Editing a nanobody against a Gilliamella glycosyltransferase

Our target is a glycosyltransferase from Gilliamella, possibly just one domain of it. The site is mostly helical, with hydrophobic side chains beside polar and charged ones.

Target sequence: MFNAEDFIESKKTIVNNLVPYCSTLHIALGFDDNYALPAGITILSVINNTPNYNLHFHLFVDKVSNSNIDKFKQLANDKIAITLYTINSTV

Starting nanobody: QVQLVESGGGLVQAGGSLRLSCAVSGRISSLMVFGWFRQAPGKEREFVAGILWSGGSTYVADSAKGRFTISRDNAKNSVYLQMDSLKPEDTALYYCAASNDLEGYYTGLPSLFDYWGQGTQVTVSS

The two are predicted to dock like this:
């Protein structure tokens, strides 16, 4: 009986005014600080290769540094929404 | 294959504004990343702001957040750095740089940028 919601401590959505009438793609990634760099590069590649969509990234982060979190927060704009889910790793 | 020429530097009083321009020529890919770096005397080059040529993302370093804005104009093949509320500690040689590597944009490491302008001096007096 595994419940993923037991692992989520907090949720913060960073959304700027998304362009109406554009389809929104939702993309989920989960990572810790060791994989923040590869995750960041993946996100930027998606942004570069999907110019005609609004993008909503759902980032499930475990012990990711404030420096990396700031970089992800700055991705939000009028076409990109970011929701950060802080994973509860109480084990 | 990409050449970068900066302009718009100069002397300005603290609290003032400047707009730097980077004229980009040669072969530009929509996947390229552009950034502004600065180097004060005796210090390492510091990543100040970055932009995806696609227009999908911008970044501004903490030291400049809220004061500097990076933008681009695809019609003029230009990248801009609008600098407001300038402080004496912003005094530096400002470089436009470009990379084909998204890691350069994410990390801001100068070694990951392949193309550099010659720099434009910004001097902020107190």

Numbering runs sequentially along each chain, with no antibody scheme. All the structures and outcomes here are computed predictions, not measurements. The starting nanobody is our first lead, and each mutant is built on and compared with the current lead.

1. We begin with L52D and Y105L, and predicted affinity falls sharply. In the lead, L52 of CDR2 grazes target L44, I47 and N48, while Y105 of CDR3 rests on L44. The mutant has no reliable pose. Putting a charge beside that hydrophobic patch may be costly.

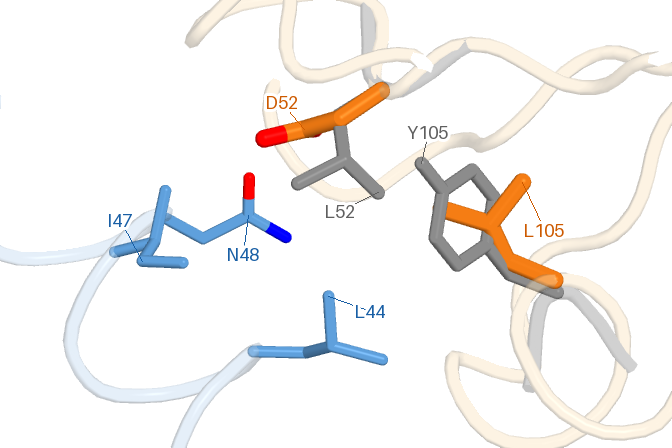
L52D and Y105L overlaid on the earlier pose near target L44, I47 and N48, with old side chains gray, new ones orange and target residues blue. The close-ups each come from a single predicted structure, whose polar contacts are dashed; the description keeps to bonds found in a majority of the models.

2. S57F with E103I scores far below the current lead. S57 in CDR2 lightly touches target L44 and L75, and E103 in CDR3 lies against L37 and I41. Greasier side chains might seem to suit these neighbors, but no dependable pose emerges, and the old contacts don't tell us why.

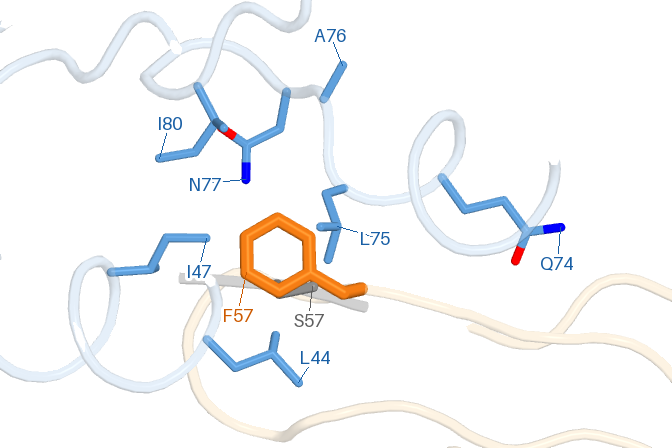
S57F with target L44, I47, Q74 and L75.

3. For L31G and E103D, the predicted effect is strongly negative. Glycine removes the CDR1 side chain that meets target N48, and aspartate shortens the reach toward L37 and I41. Lost packing is plausible, though the mutant cannot be placed with confidence.

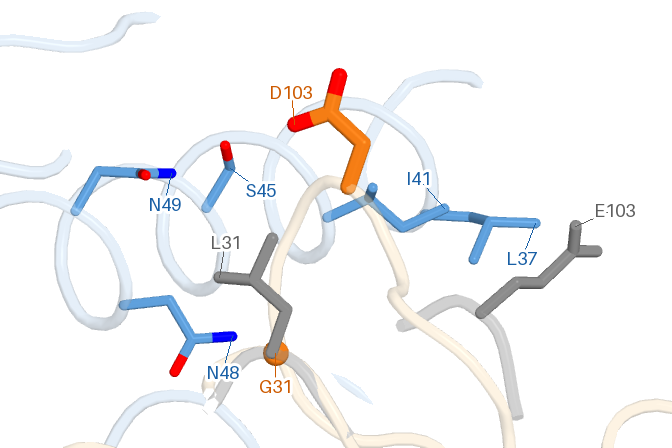
L31G and E103D overlaid on the earlier pose, with target L37, I41 and N48.

4. S54H plus L102N is predicted to diminish binding greatly. S54 in CDR2 hydrogen-bonds to target N48, and L102 in CDR3 sits on L44 and S45. The new pose is uncertain, but a polar amide is probably a poor cover for the target's leucine.

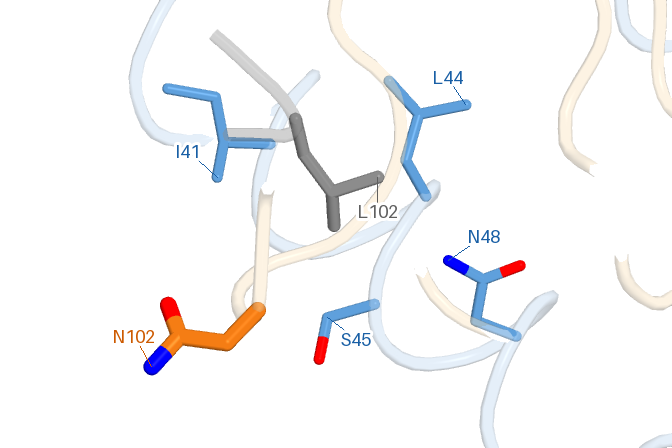
L102N overlaid on the earlier pose, with target L44, S45 and N48.

5. With S57Q and L102I, predicted affinity is much lower, and no convincing pose appears. Glutamine adds length near target L44 and L75, while isoleucine keeps position 102 hydrophobic but branches closer to the backbone. Shape may matter over L44 and S45, though either edit could be responsible.

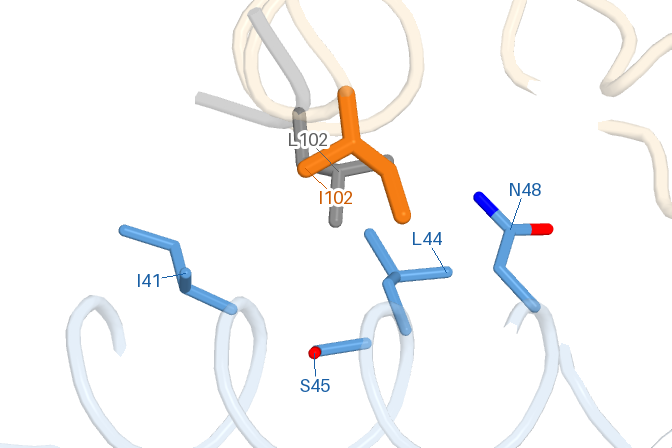
L102I with target I41, L44 and S45.

6. G56R and T107R score far below the current lead. In CDR2, R56 keeps the glycine's backbone hydrogen bond to target N77, packs against I47 and P51, and bonds to the backbone of I47, T50 and Y53. In CDR3, R107 presses on target L37, which threonine only brushed. These gains don't explain the result: more contacts need not make a better design.

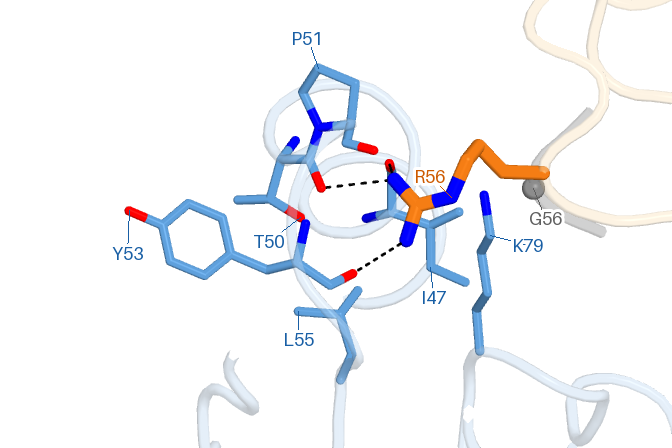
G56R with target I47, T50, P51 and Y53.

7. Now L31G with T107S: predicted affinity falls steeply, with no trustworthy pose. Glycine again gives up the side chain against target N48, and serine trims a methyl group near L37 and K71. Both L31G mutants fare badly, but each carries a second edit.

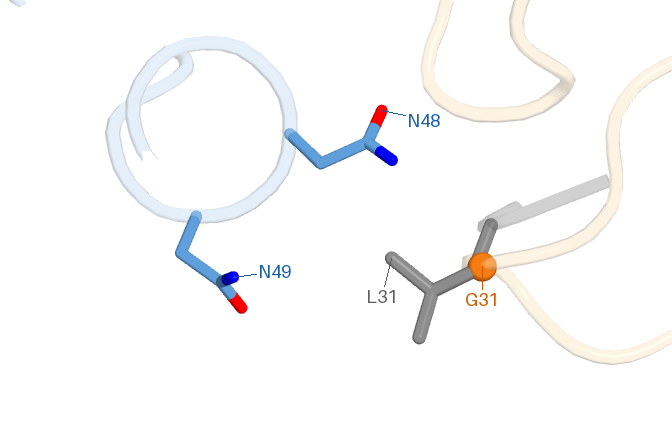
L31G with target N48 and N49.

8. The predicted effect of S30I and Y105E is heavily negative. S30 in CDR1 only skims target N48, whereas Y105 lies on L44. The mutant's pose is unresolved, but a carboxylate on that leucine would probably shed water without finding a partner.

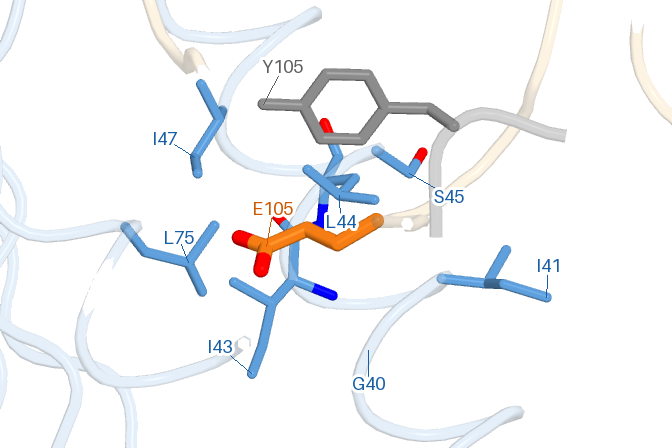
Y105E overlaid on the earlier pose, with target I41, L44 and I47.

9. L31Y with Y105I is predicted to boost binding. Y31 keeps the contact with target N48 and extends to N49, adding packing and a hydrogen bond, while I105 only grazes L44. Elsewhere, binder L52 and Y59 settle onto L44 as Y106 leaves it. Binder G55 gains a backbone hydrogen bond to N48, while the bonds from S54 to N48 and G56 to N77 disappear. The gain may come from this resettling, and neither edit can claim it alone. Both carry forward in the new lead.

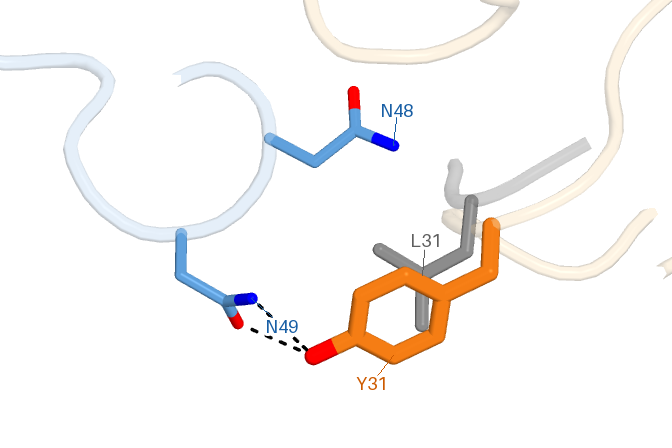
L31Y with target N48 and N49.

10. Y59W and L102F leave predicted affinity much lower. In CDR2, W59 keeps the tyrosine's packing on target L44, K71, Q74 and L75, and its hydrogen bond to the K71 backbone. F102 spreads beyond L44 and S45 to I41 and N48. Binder S30 gains a backbone bond to N48, and Y31 loses its packing on N49. The larger rings may fit awkwardly, but the contacts give no clear explanation.

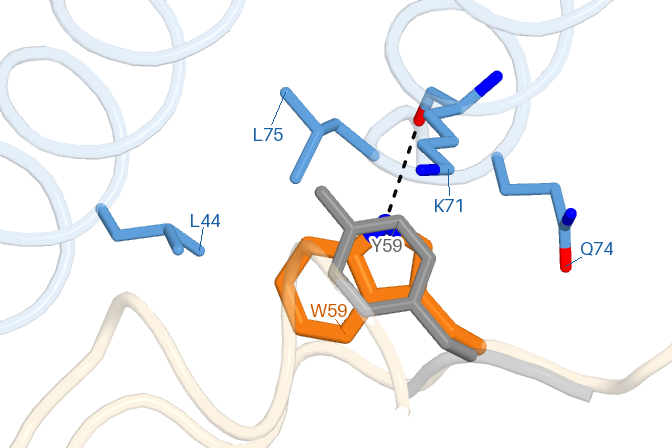
Y59W with target L44, K71, Q74 and L75.

11. G55P with Y106N scores far below the current lead and yields no reliable pose. Proline restricts the CDR2 backbone where it bonds to target N48. In CDR3, Y106 packs against target L37, G40 and K71, hydrogen-bonds to N68, and bonds through its backbone to K71. Asparagine is probably too short to do all that.

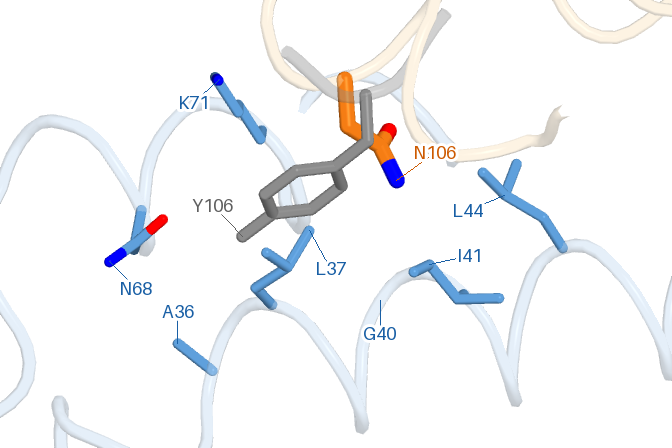
Y106N overlaid on the earlier pose, with target L37, G40, N68 and K71.

12. With Y31L and E103D, predicted affinity falls a long way, and the pose is uncertain. Leucine cannot make the tyrosine's hydrogen bond to target N49, but the starting design docks with leucine here. That casts some suspicion on aspartate, which may fall short of target L37 and I41.

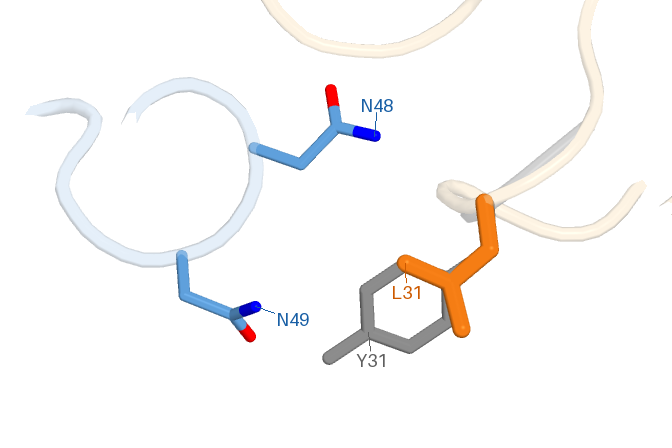
Y31L overlaid on the earlier pose, with target N48 and N49.

13. L52F and L102H are predicted to diminish binding severely. In the lead, L52 nestles against target L44 and I47, and L102 covers L44 and S45. Flat, rigid rings may not fit where these leucines do, though we have no dependable pose to check.

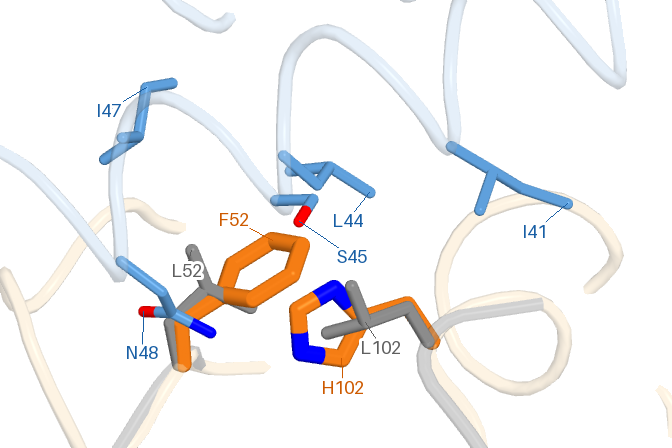
L52F and L102H overlaid on the earlier pose, with target L44, S45 and I47.

14. For Y31R and Y59L, predicted affinity rises. R31 only brushes target N48 and N49, giving up the tyrosine's hydrogen bond. L59 holds on to K71, Q74 and L75, but loses L44 and the bond to the K71 backbone. Binder I105 now packs on L44, and E103 leaves L37. A compact hydrophobe may fit better at 59, though the contacts don't settle it. This becomes the current lead, with R31, L59 and I105.

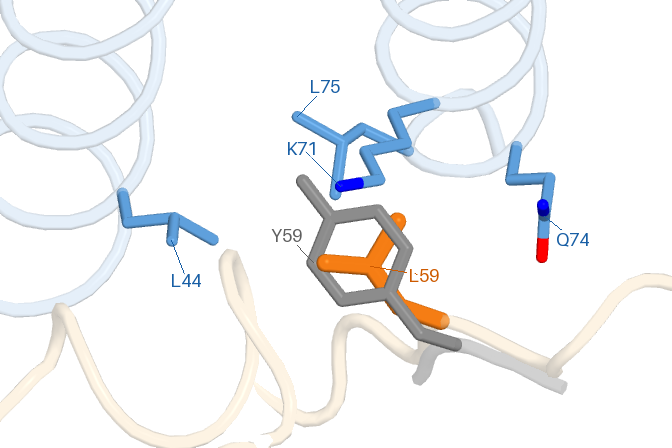
Y59L with target L44, K71, Q74 and L75.

15. The predicted effect of G55N and L59Q is strongly negative. N55 rests on target I47 but loses the backbone bond to N48. Q59 touches K71 and bonds to its backbone, yet abandons Q74 and L75. Binder S54 regains its bond to N48, while L52 loses its packing on L44 and Y106 its bond to N68. The new polar contacts apparently cannot make up for those losses.

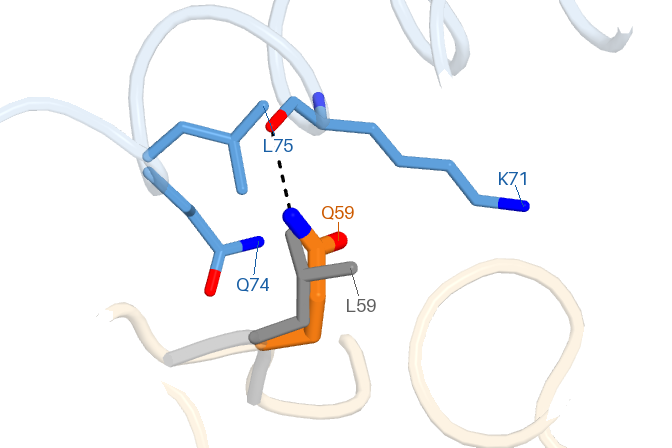
L59Q with target K71, Q74 and L75.

16. G55L with L102N scores far below the current lead, without a credible pose. Leucine adds bulk where glycine's backbone bonds to target N48, and asparagine removes hydrophobic cover from L44. The turn may need glycine's flexibility, but the two edits cannot be separated.

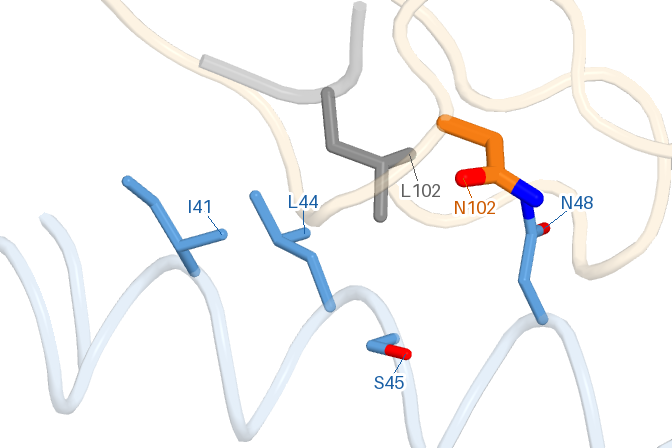
L102N overlaid on the earlier pose, with target I41, L44 and S45.

The best design overall is mutant 14, which differs from the start by L31R, Y59L and Y105I. Its predicted affinity is far higher than the start's, and its interface is modelled with confidence.

Final nanobody: QVQLVESGGGLVQAGGSLRLSCAVSGRISSRMVFGWFRQAPGKEREFVAGILWSGGSTLVADSAKGRFTISRDNAKNSVYLQMDSLKPEDTALYYCAASNDLEGIYTGLPSLFDYWGQGTQVTVSS

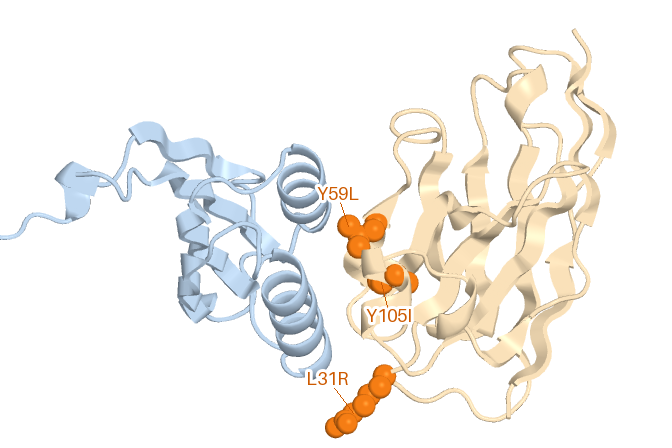
The final complex, with the target pale blue, the binder pale orange and side chains that differ from the start as orange spheres.

So what does this target want? The predictions favor aliphatic side chains around target L44, supplied by binder L52, L102 and I105, and a leucine at 59 against target K71, Q74 and L75. They favor keeping Y106, whose ring lies across target L37, G40, L44 and K71 and which hydrogen-bonds to N68. They also favor E103 against target I41 and glycine at 55, with its backbone bond to N48. The framework helps too: V60 bonds through its backbone to target Q74, and K65 forms a salt bridge with D70, although binder D62 sits near that same negative charge. Position 31 accepts quite different large side chains.

The predictions disfavor charged or polar replacements around target L44, bulkier rings at binder positions 52, 59 and 102, shorter side chains at 103 and 106, and glycine at 31. Since every mutant carries two edits, these are patterns across pairs, and no single edit's effect is established.